The target is a Roadblock/LAMTOR2 domain-containing protein from Bacteria candidate phyla.

Target sequence: MPDELQEEIRRVAEKIPGCRYASLVGYDGISVAQHIIEAKCDVNAYDAEISSIMLVTKEVKDNLAISEERELIWLTEESFFIIHPVGDDYFVYACLKADGSNPGAARIALNEVKQTFYKIIYRETSGTE

Starting minibinder sequence: SKTPEEKLIEFEERFEEGAPYLLERSIKKMRRKGGEPTEEEIAEELAKIARRALKRYLKLLRN

The two are predicted to dock like this:
């Protein structure tokens, strides 16, 4: 289980042009899997801060009766953060360089891998179908 | 494939790396509400953080 998650986060991080790192994080702010390509920062601190943003958007969504969140994009001068919820308990995100990245490709890659993460995290144990 | 003990060690490592930042955020919130938290209040907050993270992790292991 965690080994599969670690392999998938590595794969998506290395697939995204300009990616600094990608992380699969619980809403509690603790990562389950991370892959760091270029670290100028403590990724665990970013995981905690991004999780606080995601808790707030979840609360706002619920207070306003807005449909489930699909994607959150936060653009700063140096970094792009592209964030996708994975079920009710997790989110996956990537931090990209603002210069020399491809946020469109990152959005596609994260949208695909969140489905893979969902299947791994919420997998049923039954093998008879 | 990892044993349950190896998986728990991985959780403990990730928790030790992330928990200080979560605790720092909680302490800042406490200060805004009513001043400096006591050592007992800080320890209780860390215990809550650990309990939430472990509960989620144990749910992950069952799947």

All structures and binding outcomes here are computed predictions, not measurements.

The first step was A53R, in the binder's second helix, where alanine only grazed target Asp28 and Ile30. Applied to this binder, A53R was predicted to be detrimental to binding. The variant could not be placed reliably on the target, so it is only an inference that arginine was too bulky here. The starting design remained the parent, meaning the best design so far.

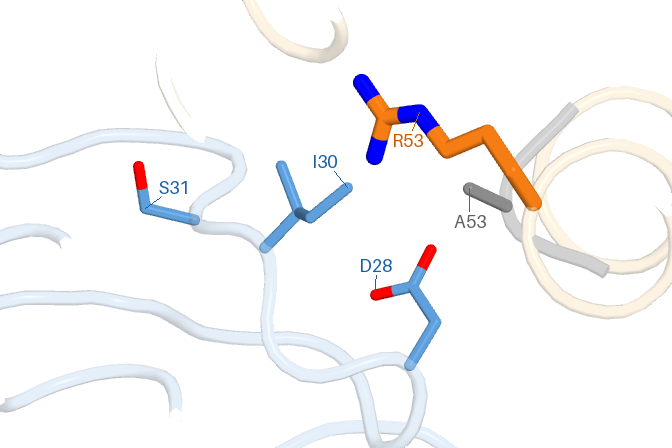
A53R near target Asp28, Ile30 and Ser31, with the old side chain gray, the new one orange and target residues blue. The close-ups each come from a single predicted structure, whose polar contacts are dashed; the text goes by what most predictions agree on, which may be fewer bonds.

Next came F15T, replacing a first-helix phenylalanine that rested against target Ile30. Introducing it lowered the predicted affinity. No trustworthy pose emerged, but a small, polar threonine would probably cover the hydrophobic isoleucine less well than an aromatic ring.

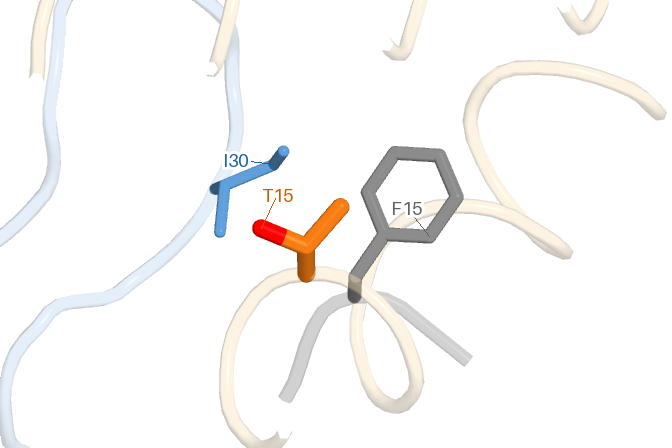
F15T beside target Ile30.

The third step combined A19M and R56I. Binder Ala19 just brushed target Ile30. Binder Arg56 lay against target Gly26, Asp28 and Tyr90, forming a salt bridge with Asp28 and hydrogen bonds to Tyr90 and the Ile30 backbone. By the model's reckoning, this variant was a weaker binder than the parent. Its placement was uncertain. Isoleucine cannot supply arginine's polar interactions, a plausible cause, although the methionine may also have contributed.

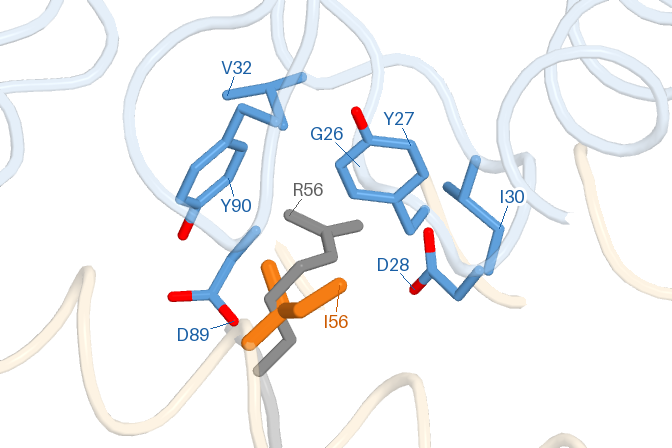
R56I among target Gly26, Asp28, Ile30 and Tyr90.

G18I added a side chain to the binder's first helix, where glycine made glancing contact with target Ile30 and Asn44. The modelled complex held together less tightly than the parent's. There was no dependable geometry to inspect, but a branched side chain may have kept the helix from approaching closely.

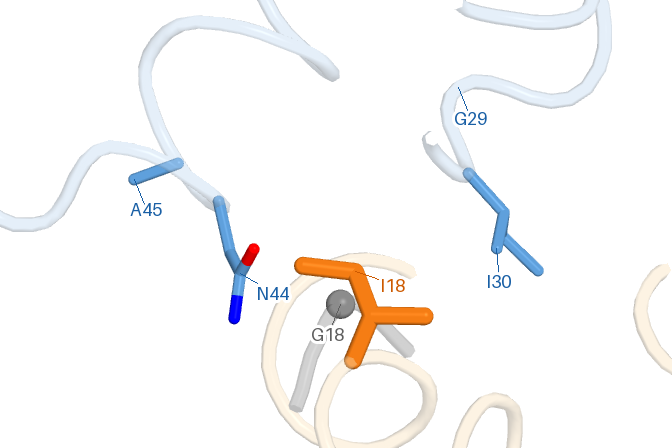
G18I near target Gly29, Ile30, Asn44 and Ala45.

A19F returned to the binder alanine at the edge of target Ile30. The prediction for A19F against the parent: weaker. Again the binding mode was unresolved. Both larger residues tried here appeared in weaker variants, suggesting limited room, though only phenylalanine was tested alone.

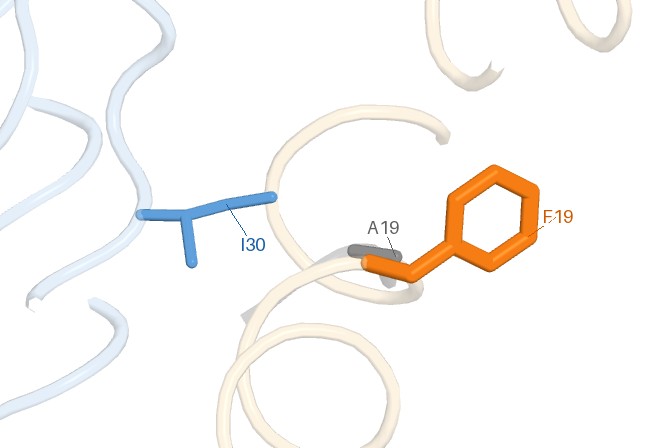
A19F beside target Ile30.

The sixth step paired K7Y with L22V. Binder Lys7 had no lasting target contact, while Leu22 sat against target Gly29, Ile30 and Ala48. Together, the substitutions were predicted to be highly beneficial for binding. The new Tyr7 lay against target Met1 and Pro2, Val22 kept the contact with target Gly29, and binder Arg25 gained packing against target Glu49. The ring may have added useful nonpolar contact, and the shorter valine may have let the helix settle, but neither effect was isolated. Both substitutions were carried forward in the new parent.

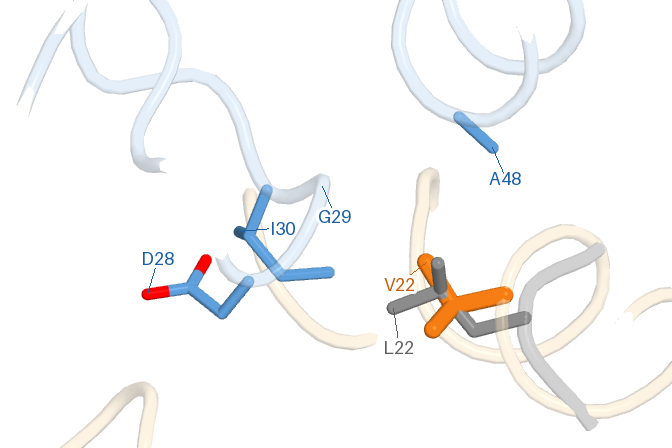
L22V near target Asp28, Gly29, Ile30 and Ala48.

Y21F and R25P followed. Binder Tyr21 touched target Asp42, Asn44 and Ala45 and hydrogen-bonded to the aspartate. Binder Arg25 ran along target Ala48, Glu49 and Ser52, with a salt bridge to the glutamate and a hydrogen bond to the serine. Introducing the pair lowered the computed affinity. Phe21 preserved the packing but lacked the hydroxyl for the hydrogen bond, and Pro25 hardly reached target Glu49. Proline also tends to disrupt helices, so either substitution could have been costly.

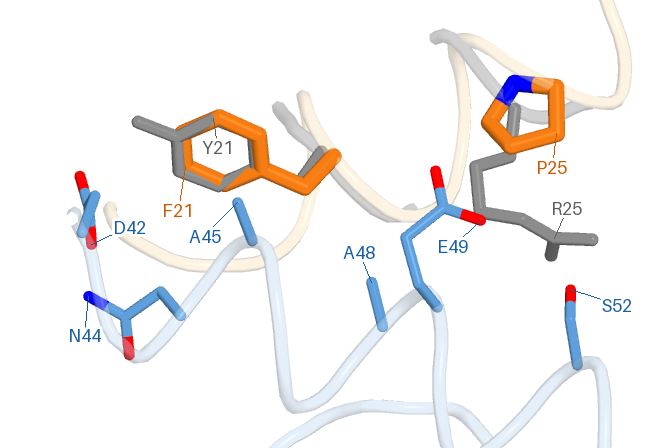
Y21F and R25P facing target Asp42, Asn44, Ala45, Glu49 and Ser52.

R14H changed a first-helix arginine that hydrogen-bonded to target Gln6 and leaned on target Val32 and Ala33. The model rated this variant a far weaker binder than the parent. Histidine still touched Val32 and hydrogen-bonded to its backbone, but the links to Gln6 and Ala33 were gone, and binder Tyr57 left target Pro2. It was probably too short to span the same site.

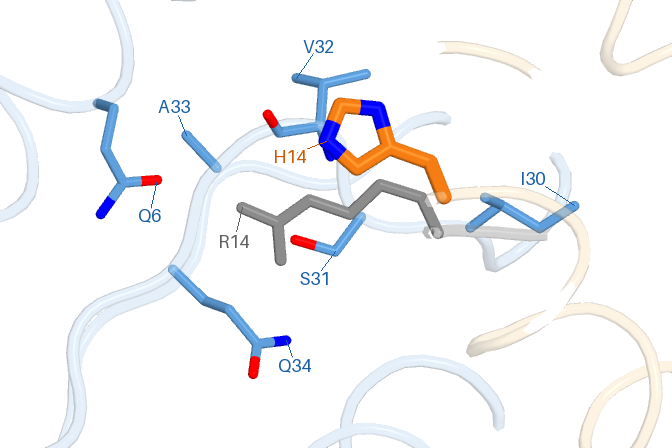
R14H near target Gln6, Ser31, Val32 and Ala33.

R56F replaced the second-helix arginine that paired with target Asp28 and hydrogen-bonded to target Ile30 and Tyr90. The resulting complex was predicted to be much less tight than the parent's. Phenylalanine packed broadly, against target Gly26, Tyr27, Asp28, Asp89 and Tyr90, and made a backbone hydrogen bond with Tyr90. Yet the salt bridge vanished, as did binder Arg14's bond to target Gln6. Extra packing apparently could not replace a positive, hydrogen-bonding group in this acidic patch.

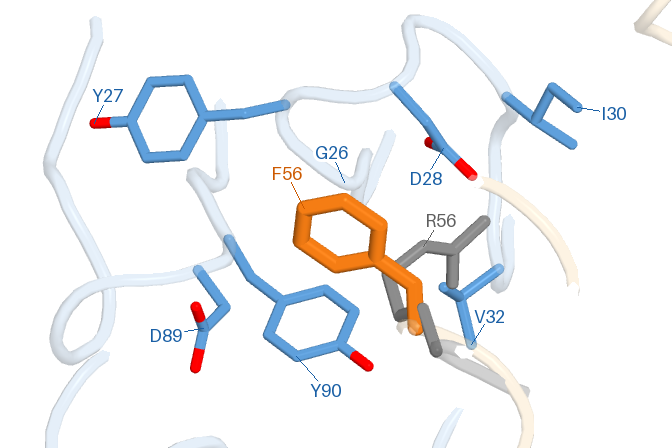
R56F among target Gly26, Tyr27, Asp28, Asp89 and Tyr90.

The tenth step combined R14V and V22A. Binder Arg14 engaged target Gln6, Val32 and Ala33, and binder Val22 met target Gly29. The pair versus the parent, as computed: far weaker. Val14 only skimmed target Ile30 and Ser31, and Ala22 scarcely reached target Asp28 and Ala48. Given the histidine result, losing the arginine could have sufficed, leaving the alanine's share unknown.

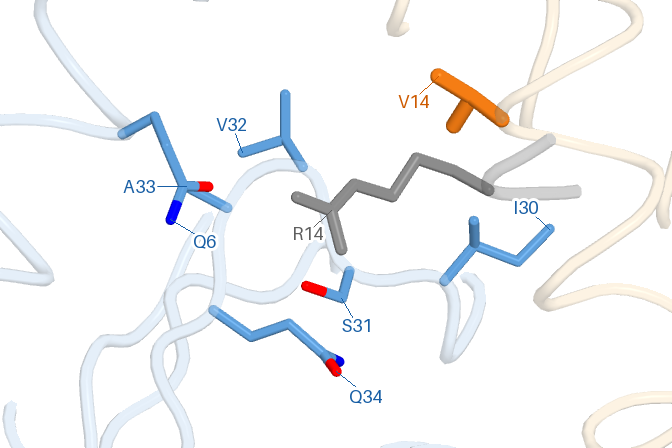
R14V near target Gln6, Ile30, Ser31 and Val32.

K2S and R25Q altered two salt-bridging residues: binder Lys2, in a loop beside target Asp3, and binder Arg25, opposite target Glu49. Applied together, they were predicted to be neutral for binding. Ser2 hydrogen-bonded to target Asp3, and Gln25 to target Glu49, Ser52 and the Ala48 backbone. These bonds may have offset the lost salt bridges and some lost second-helix packing against target Pro2 and Leu5. The parent was kept.

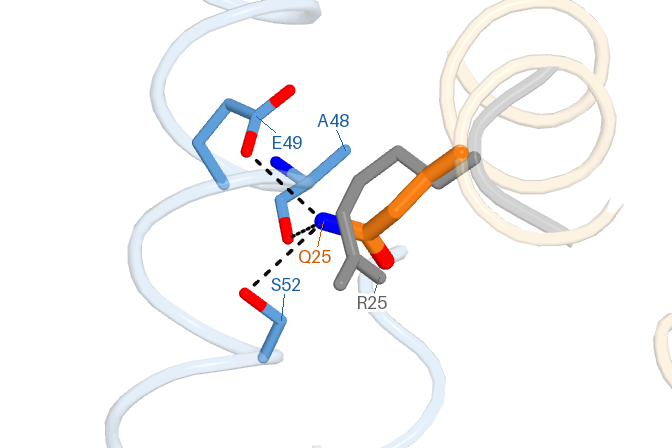
R25Q facing target Ala48, Glu49 and Ser52.

P4I changed a proline near the start of the binder's first helix that made no consistent target contact. Introducing it raised the predicted affinity. Isoleucine made no steady contact either. Elsewhere, binder Tyr57 gained packing against target Val32, while binder Arg14 lost target Ala33. The contacts do not clearly explain the gain, though a subtle shift of the helix is possible. P4I joined K7Y and L22V in the parent.

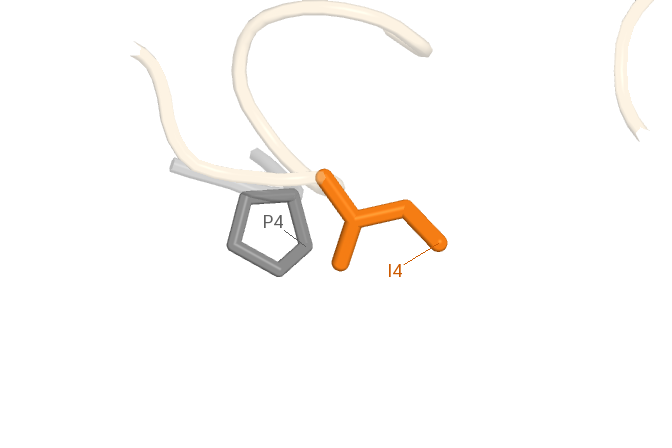
P4I, with no target residue close enough to be drawn.

R14M was made in this parent, where binder Arg14 touched target Val32 and hydrogen-bonded to its backbone and to target Gln6 and Ser31. By the model's reckoning, the variant bound far more weakly. Methionine lay against Ser31 and Val32 but made none of those bonds, and binder Lys2 lost its salt bridge to target Asp3. A long side chain without hydrogen-bond donors seemed insufficient.

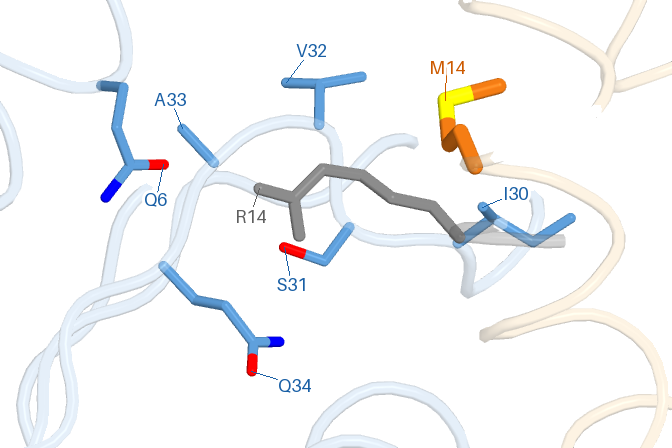
R14M near target Gln6, Ser31 and Val32.

Y57L exchanged the second-helix tyrosine resting on target Val32. The modelled complex was much less tightly bound than the parent's. Leucine found no stable target contact, and its neighbours suffered too: binder Ala53 lost target Ile30, binder Arg56 its hydrogen bond to target Tyr90, and binder Leu60 its contact with target Leu5. The ring may therefore have helped seat this whole stretch.

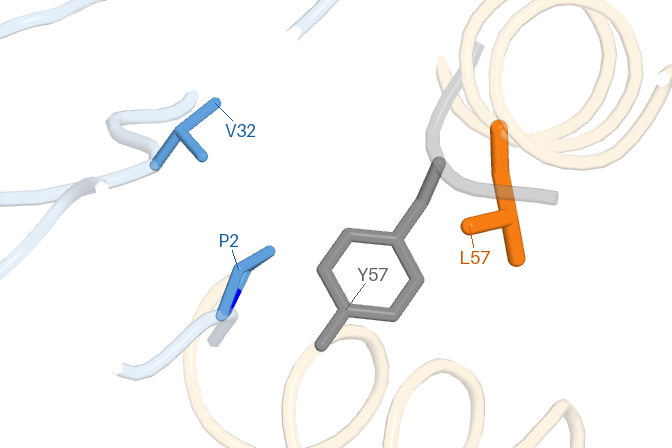
Y57L near target Pro2 and Val32.

Y21F and Y57D were then applied together, at the binder tyrosines that respectively hydrogen-bonded to target Asp42 and touched target Val32. Against the parent, the prediction was much weaker binding. Phe21 again kept its packing without the hydrogen bond. Asp57 gave up Val32 and hydrogen-bonded to target Tyr90, while binder Arg56's bond to that residue gave way to a backbone one. Losing the ring at position 57 would fit the leucine result, but Y21F was never tested alone and may have added to the cost.

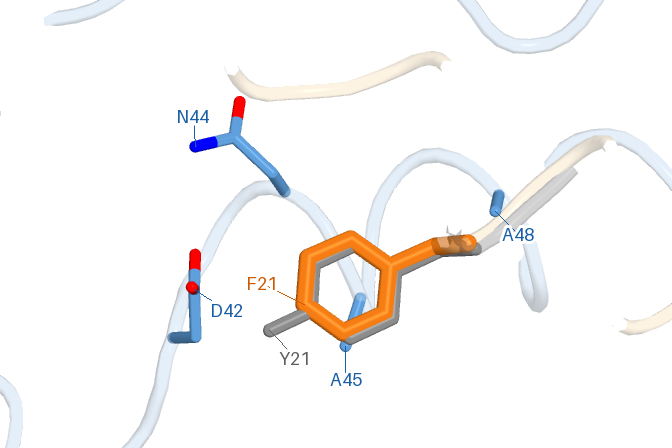
Y21F facing target Asp42, Asn44 and Ala45.

R14I was paired with L60V. Binder Arg14 bonded to target Gln6, Ser31 and Val32, while binder Leu60 nestled among target Met1, Leu5 and Ile121. The pair was predicted to be strongly detrimental to binding. Ile14 retained only packing against target Val32, and Val60 no longer reached target Leu5. The lost hydrogen bonds echoed the methionine variant, so the shorter valine cannot be blamed on this evidence alone.

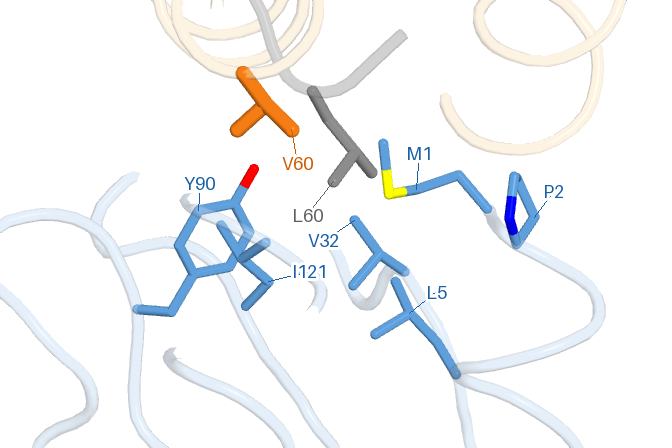
L60V near target Met1, Leu5 and Ile121.

The best design overall carried P4I, K7Y and L22V. It was predicted to bind far better than the starting design, with a confidently modelled interface.

Its sequence: SKTIEEYLIEFEERFEEGAPYVLERSIKKMRRKGGEPTEEEIAEELAKIARRALKRYLKLLRN

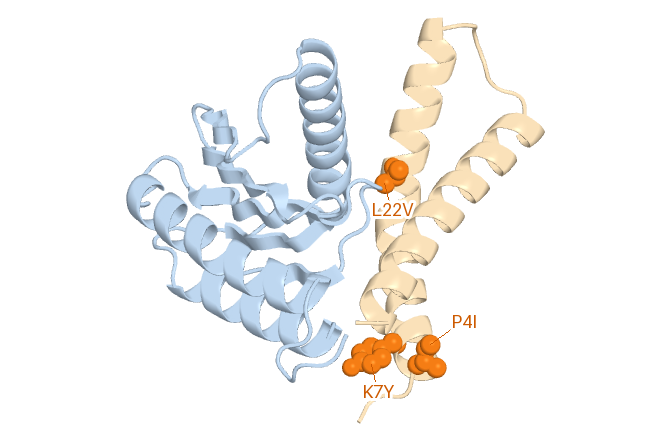
The whole final complex, with the target pale blue, the binder pale orange and the side chains that differ from the start as orange spheres.

The predictions favor a binder anchored by two arginines: Arg14, donating hydrogen bonds to target Gln6, Ser31 and the Val32 backbone, and Arg56, pairing with target Asp28 and bonding to target Ile30 and Tyr90. They also favor aromatic rings at binder positions 15 and 57, against target Ile30 and Val32. Tyr7 with Val22 was favored as a pair, and isoleucine over proline at position 4. Binder Tyr21 and Leu60 are sensible to keep, although they were only changed in pairs. Binder positions 2 and 25 jointly accepted neutral hydrogen-bonding residues.

The predictions argue against bulk at binder positions 18, 19 and 53, which lie close to target Ile30, and probably against proline at position 25. Above all, they disfavor removing the ring at position 57 or trading either anchoring arginine for a shorter or nonpolar side chain, even one that packs well.